# Reading a nanobody interface on a cupin domain

The target is a cupin type-2 domain-containing protein, and the sequence used here may be just one domain of it. The site spans strands and loops, mixing hydrophobic side chains with histidines and charged residues.

Target sequence: MFGNVKNEAGLLFNKGNFKLVKKILKKDEEIAKHNHEDEEIIFTVLKGKMEMFLNETEKHVLVPGDILHFDGINFINGSALEDSEVSVTLIKK

Starting nanobody sequence: EVQLVESGGGVVQPGRSLRLSCAASGFTFSAHGMHWVRQAPGKGLEWIGNIFSSGSTKYNPSLKSLVTISRDDSTNTLYLQMNSLRAEDTAIYYCARGGIVFSDDDNKEKYFSWGKGTLVTVSS

Predicted structure:
Amino acid sequence: MFGNVKNEAGLLFNKGNFKLVKKILKKDEEIAKHNHEDEEIIFTVLKGKMEMFLNETEKHVLVPGDILHFDGINFINGSALEDSEVSVTLIKK
Amino acid sequence: EVQLVESGGGVVQPGRSLRLSCAASGFTFSAHGMHWVRQAPGKGLEWIGNIFSSGSTKYNPSLKSLVTISRDDSTNTLYLQMNSLRAEDTAIYYCARGGIVFSDDDNKEKYFSWGKGTLVTVSS
């Protein structure tokens, strides 16, 4: 097979140069403050509405179709403002 | 530096109530979900419940009727109210800060900070 289709929560792809994780969050569930120093991060909202903070100061309210990129040295935290689904790609620098 | 300090434990008689406190410092308490976890002698860890930064709560279904979790963001304090205590509620009770992170492959919550625990002994 040349391609792989996945739609469940969890680590969907883990290759030498990137990981892709799908998270499913109920309203109020939270992404704890953390960082990923060796990676570039692409955060995509698939469903719902997410409130995300970079370094606890830069606020983004994200809806389906919004894509947030940031250098993983920065801290990320946030919460689901409603039931949400997100895709997170972590790319080695 | 993050610190979590539980208090309010001690010896209580069966059927009584007890309120535990957890004093938090070194982080923005109001922005983080908090958990209560206990460990009975010779047993593993048992999750009691959590309270989100929003104030919404979730509980272990087996304990839901016996416990209430609350928070006071003005004093950076987490509370656990326990009612109708039984001998099997004897345990060390811990507060913890935790949540979901991006890189985890199991989509489960992780605990980042723990208190030292407070002992509750239910004995006549």

All structures and binding outcomes here come from computation, not measurement. Residues are numbered sequentially along each chain, without an antibody numbering scheme. Each mutant is made from the current lead, the best design so far, and compared with it.

## Asp105→Glu

Binder Asp105, in the CDR3 loop, rests against target Leu11. Is the Asp105→Glu mutant predicted to retain less affinity than the starting design?

Result: No, it is predicted to retain about the same. Glutamate also lies against Leu11 and keeps the negative charge, so its extra methylene seems to add little.

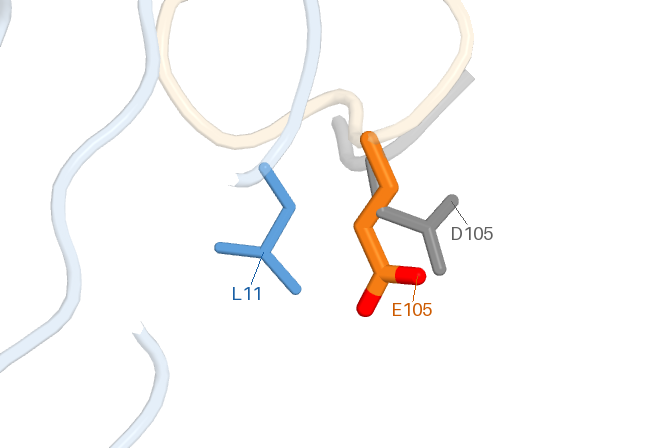
Asp105→Glu beside target Leu11, with the old side chain gray, the new one orange and target residues blue. Dashes in these pictures mark polar contacts in a single prediction; only those that persist from model to model count as bonds in the text.

## Val101→Thr

In CDR3, Val101 touches target His34, and its backbone hydrogen-bonds to target Lys23. Does Val101→Thr improve predicted recognition of the target?

Result: No, predicted recognition is essentially unaffected. Threonine keeps both contacts, probably because it closely matches valine's size and branched shape.

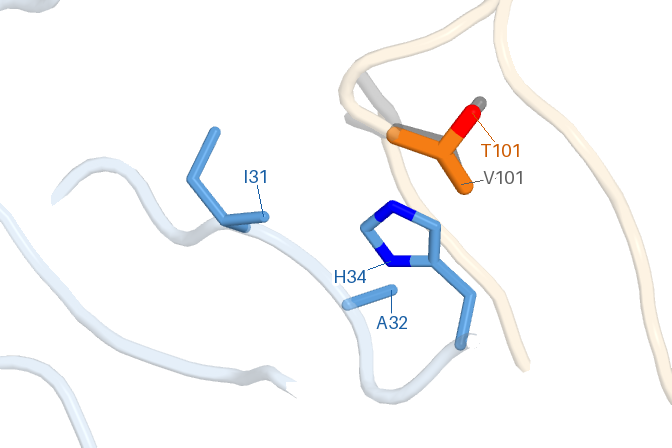
Val101→Thr with target Ile31, Ala32 and His34.

## Ala31→Pro

The binder's Ala31, in CDR1, has no lasting contact with the target. Would Ala31→Pro leave modelled binding unaffected?

Result: Yes, modelled binding is essentially unaffected. Proline only grazes target Glu30 and Glu56, and the loop appears to tolerate its rigid ring.

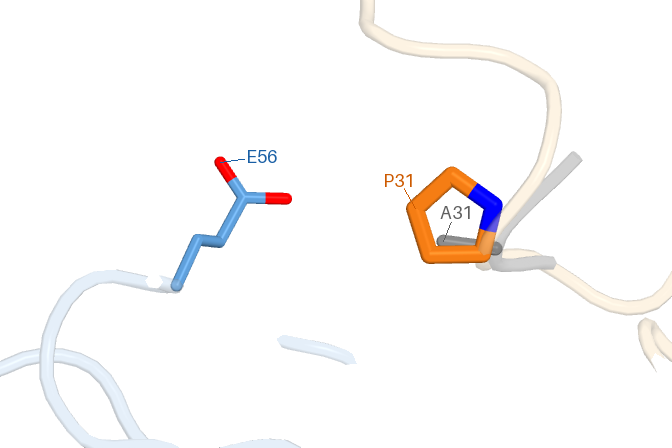
Ala31→Pro with target Glu56.

## Phe52→Arg

Phe52, in CDR2, lies against target Asp28 and Glu29. How does Phe52→Arg look for binding?

Result: Poor; predicted binding deteriorates, and the mutant cannot be placed reliably on the target. A positive charge beside two acidic residues sounds attractive, but flexible arginine may be unable to replace the ring's packing.

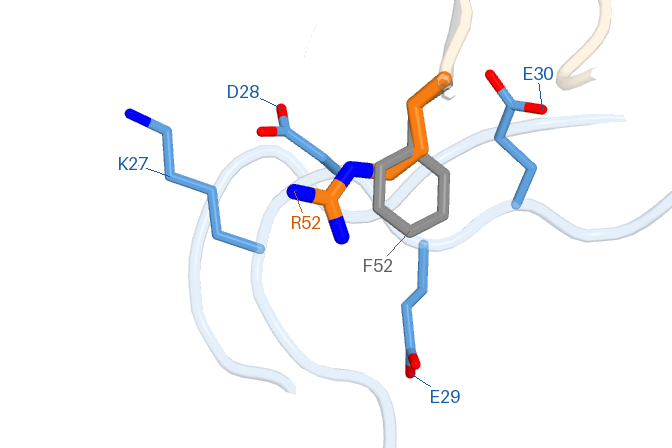
Phe52→Arg, overlaid on the earlier design's pose, with target Lys27, Asp28, Glu29 and Glu30.

## Ala31→His

The current lead is still the starting design, whose Ala31 lacks a steady partner. Is the Ala31→His mutant expected to bind more tightly?

Result: No, expected binding is essentially unchanged. Histidine reaches target Phe53, and binder Thr28 gains a hydrogen bond to target Glu56. Added contacts do not always bring a net gain.

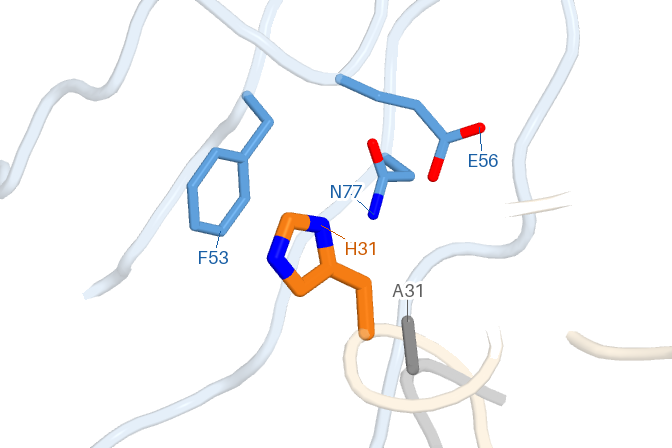
Ala31→His with target Phe53, Glu56 and Asn77.

## Val101→Arg

Binder Val101 meets target His34 and bonds through its backbone to target Lys23. If the binder carried Val101→Arg, would predicted binding get stronger?

Result: Yes, it is predicted to strengthen, and this mutant becomes the current lead. Arginine keeps both contacts while the interface shifts elsewhere. Binder Thr28 and Ala31 settle against target Glu56, with Thr28 forming a hydrogen bond. Binder Phe52 leaves target Glu29, and binder Ser53 loses its hydrogen bonds to target Glu30. The gain may come from this rearrangement, since arginine's own contacts do not explain it.

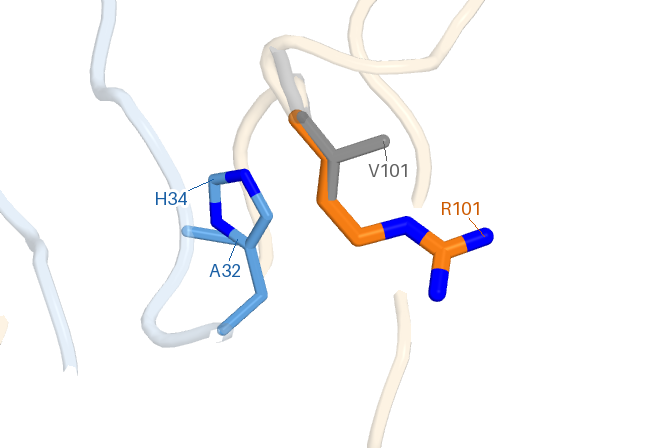
Val101→Arg with target Ala32 and His34.

## Arg101→Gln

The binder's new Arg101 contacts target His34 and Lys23. Is the Arg101→Gln mutant predicted to retain less affinity than the current lead?

Result: Yes, it is predicted to retain less, and no dependable pose emerges. Glutamine is shorter and neutral, so arginine's reach or charge may underlie its advantage, as it may over valine and threonine.

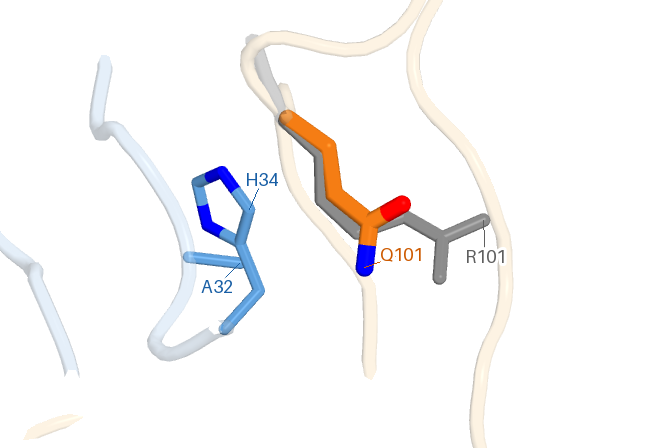
Arg101→Gln with target Ala32 and His34.

## Asp104→Tyr

The backbone of Asp104, in CDR3, hydrogen-bonds to target Lys23. Does Asp104→Tyr improve computed recognition?

Result: No, computed recognition worsens. Tyrosine finds no stable partner, and binder Phe102 loses a contact it has in the current lead with target Met52. Even a backbone bond can depend on the side chain: aspartate's size or charge may keep this stretch near the lysine.

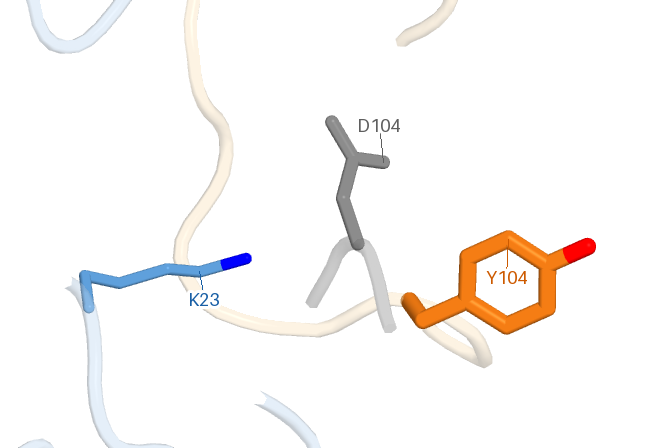
Asp104→Tyr with target Lys23.

## Ser53→Thr

In the current lead, Ser53 of CDR2 only brushes target Glu51. Is it true that Ser53→Thr would leave predicted binding unaffected?

Result: No, predicted binding rises, and Thr53 joins Arg101 in the current lead. Threonine hydrogen-bonds to Glu51 and leans on target Phe53. Its added methyl group may help orient the hydroxyl.

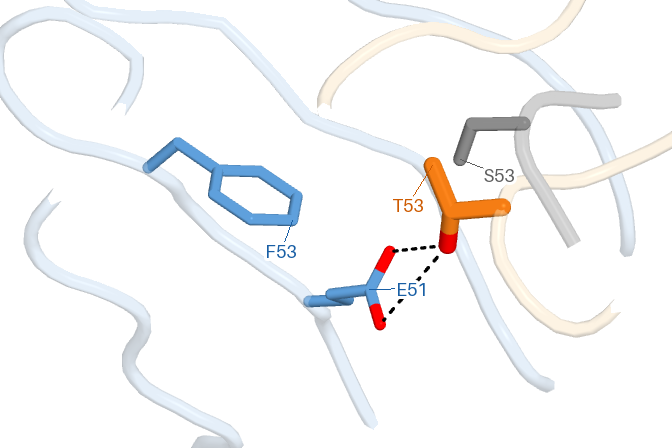
Ser53→Thr with target Glu51 and Phe53.

## Gly99→Ala

Gly99, in CDR3, makes glancing contact with target Glu30, Ile31 and Ala32. How does Gly99→Ala look for binding?

Result: Very poor; modelled binding deteriorates sharply, with no trustworthy pose. The neighbouring binder residue, Ile100, pairs its backbone with the target's, and even a methyl group may crowd that close approach.

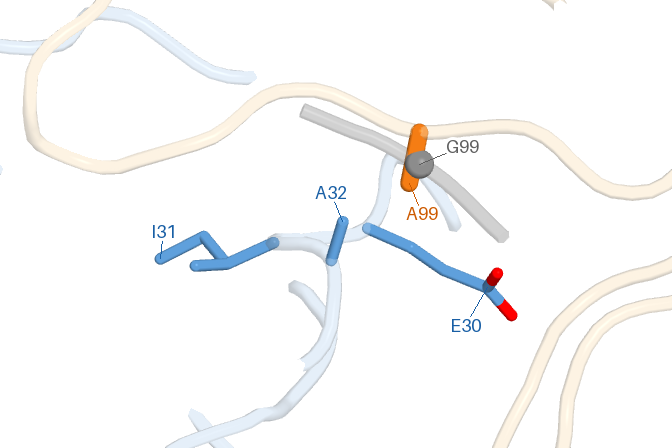
Gly99→Ala with target Glu30, Ile31 and Ala32.

## Gly99→Trp

The same binder glycine skims target Glu30 through Ala32. Is the Gly99→Trp mutant predicted to bind more tightly than the current lead?

Result: No, predicted binding is far weaker, and the placement is again uncertain. With small and large replacements both failing, this position probably lacks room for a side chain or needs backbone angles that favor glycine.

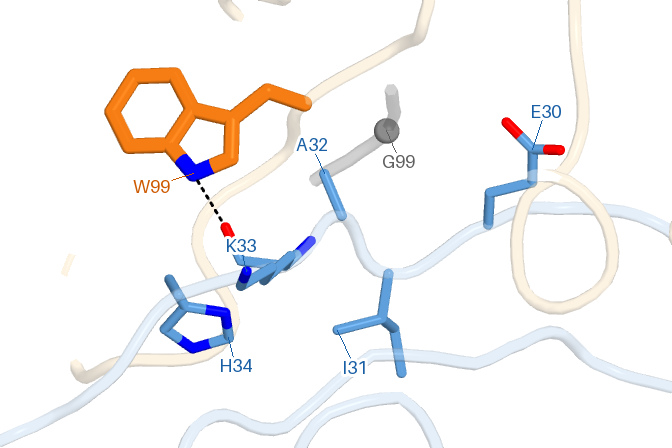
Gly99→Trp with target Glu30, Ile31, Ala32, Lys33 and His34.

## Phe52→Gly

Binder Phe52 now rests on target Asp28. If the binder carried Phe52→Gly, would its computed binding get stronger?

Result: No, computed binding weakens instead. Glycine scarcely reaches Asp28, binder Ala31 loses target Glu56, and binder His35 loses its packing and hydrogen bond with target Glu30. Binder Phe102 and Asn107 gain contacts with target His36 and Ala9, respectively, but binder Glu109 approaches the like-charged target Glu29. Together with the arginine mutant, this suggests that the ring helps seat the nanobody.

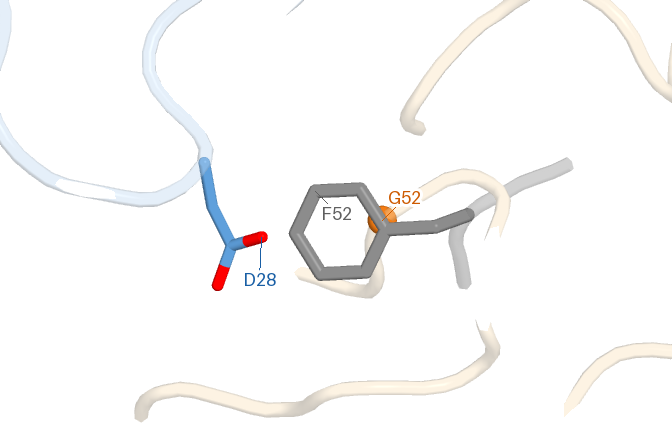
Phe52→Gly with target Asp28.

## Ile100→Val

Ile100, in CDR3, touches target Lys23 and Ile31 and forms backbone-to-backbone hydrogen bonds with target Glu30 and Ala32. Is the Ile100→Val mutant expected to retain less affinity?

Result: No, expected affinity is about the same, and the current lead keeps isoleucine. Valine gives up Lys23 but preserves the backbone bonds and the Ile31 contact, which seem to matter more.

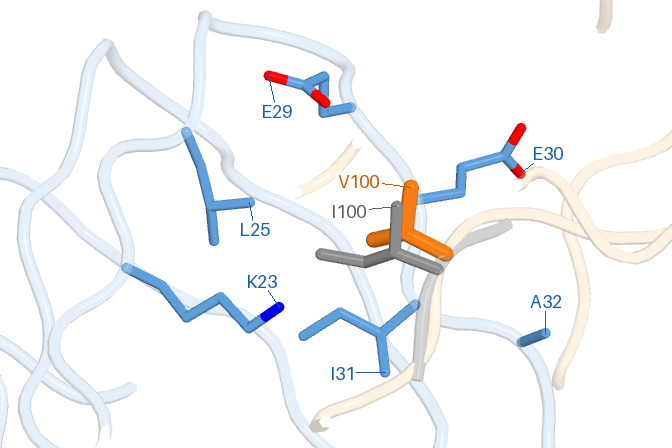
Ile100→Val with target Lys23, Leu25 and Glu29 through Ala32.

## His32→Lys

In the current lead, His32 of CDR1 nestles against target Lys33 and Asn77 and hydrogen-bonds to target Glu56 and Asn77. Does His32→Lys improve predicted recognition?

Result: No, predicted recognition worsens greatly, and the mutant has no convincing pose. Lysine cannot both donate and accept hydrogen bonds as the histidine ring can, and its charge may be repelled by Lys33.

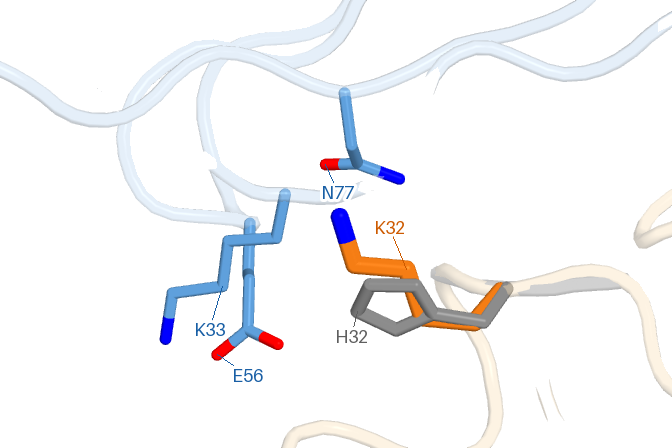
His32→Lys, overlaid on the earlier design's pose, with target Lys33, Glu56 and Asn77.

## Phe102→Gly

Phe102, in CDR3, sits in a largely hydrophobic pocket of target Ile31, His34, Phe43, Met52, Ile76 and Val88, with its backbone hydrogen-bonded to His34. Would Phe102→Gly leave modelled binding unaffected?

Result: No, modelled binding drops steeply. Glycine holds none of these contacts. Binder His35 and Ile100 also lose their packing against target Glu30 and Ile31, respectively, and binder Lys110 loses its salt bridge to target Glu29. Filling the pocket appears to anchor the wider interface.

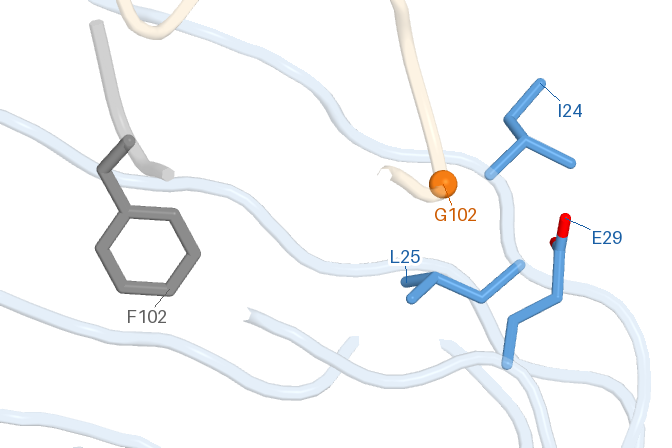
Phe102→Gly, with the earlier binder overlaid on the new pose, beside target Ile24, Leu25 and Glu29.

## Phe102→Ile

Binder Phe102 occupies that same pocket, touching target Phe43, Val88 and their neighbours. How does Phe102→Ile look for binding?

Result: Very promising; predicted binding improves greatly, and this mutant becomes the current lead. Isoleucine keeps target Ile31, His34, Phe43 and Val88 and the backbone bond, while trading Met52 and Ile76 for His36. Binder Ser103 now rests against His36 and hydrogen-bonds to it and to target Lys19, although binder His35 loses its packing against target Glu30. A smaller, branched hydrophobic side chain may let the loop settle better while still filling the pocket.

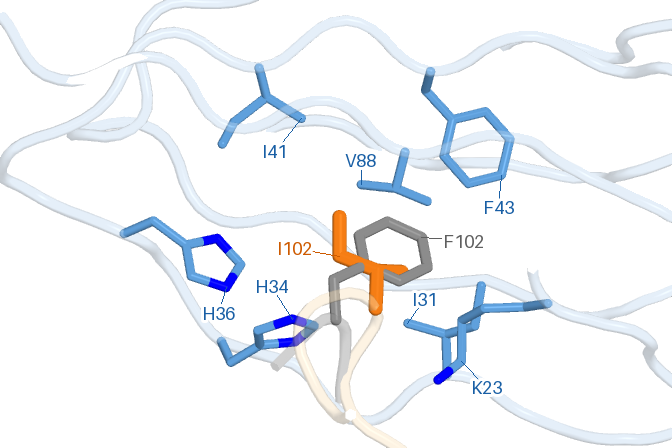
Phe102→Ile with target Lys23, Ile31, His34, His36, Ile41, Phe43 and Val88.

## The final design

The best design overall carries Ser53→Thr, Val101→Arg and Phe102→Ile. It is predicted to bind far better than the starting nanobody, and its interface is modelled with confidence.

Final sequence: EVQLVESGGGVVQPGRSLRLSCAASGFTFSAHGMHWVRQAPGKGLEWIGNIFTSGSTKYNPSLKSLVTISRDDSTNTLYLQMNSLRAEDTAIYYCARGGIRISDDDNKEKYFSWGKGTLVTVSS

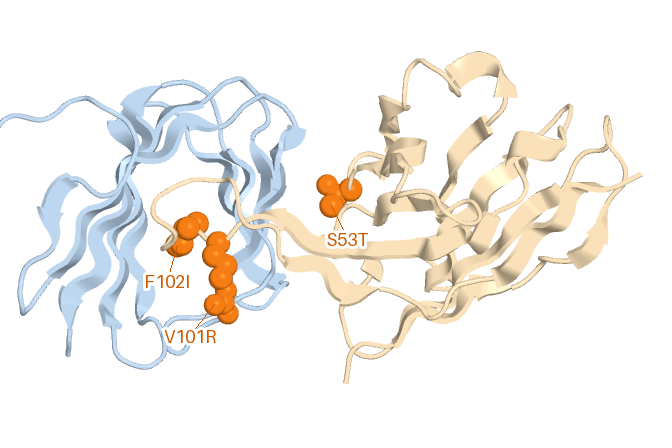
The final complex, with the target pale blue, the binder pale orange and the side chains that differ from the start as orange spheres.

## What this target wants from a binder

The predictions favor a CDR3 anchored in the target's hydrophobic pocket by position 102, where isoleucine does much better than phenylalanine. Leading up to it, they favor glycine at 99, isoleucine or valine at 100 to accompany the backbone pairing, and arginine at 101 against target His34. Aspartate is preferred to tyrosine at binder position 104, near target Lys23, while 105 accepts either acidic residue.

In the other binder loops, the predictions favor His32 bonding to target Glu56 and Asn77, the ring of Phe52 against target Asp28, and Thr53 bonding to target Glu51. Binder position 31 tolerates proline or histidine, at least in the starting design.

They argue against adding a side chain at 99, emptying the pocket at 102 or placing lysine at 32, all of which carry large predicted costs. Arginine or glycine at 52 and glutamine at 101 are also disfavored.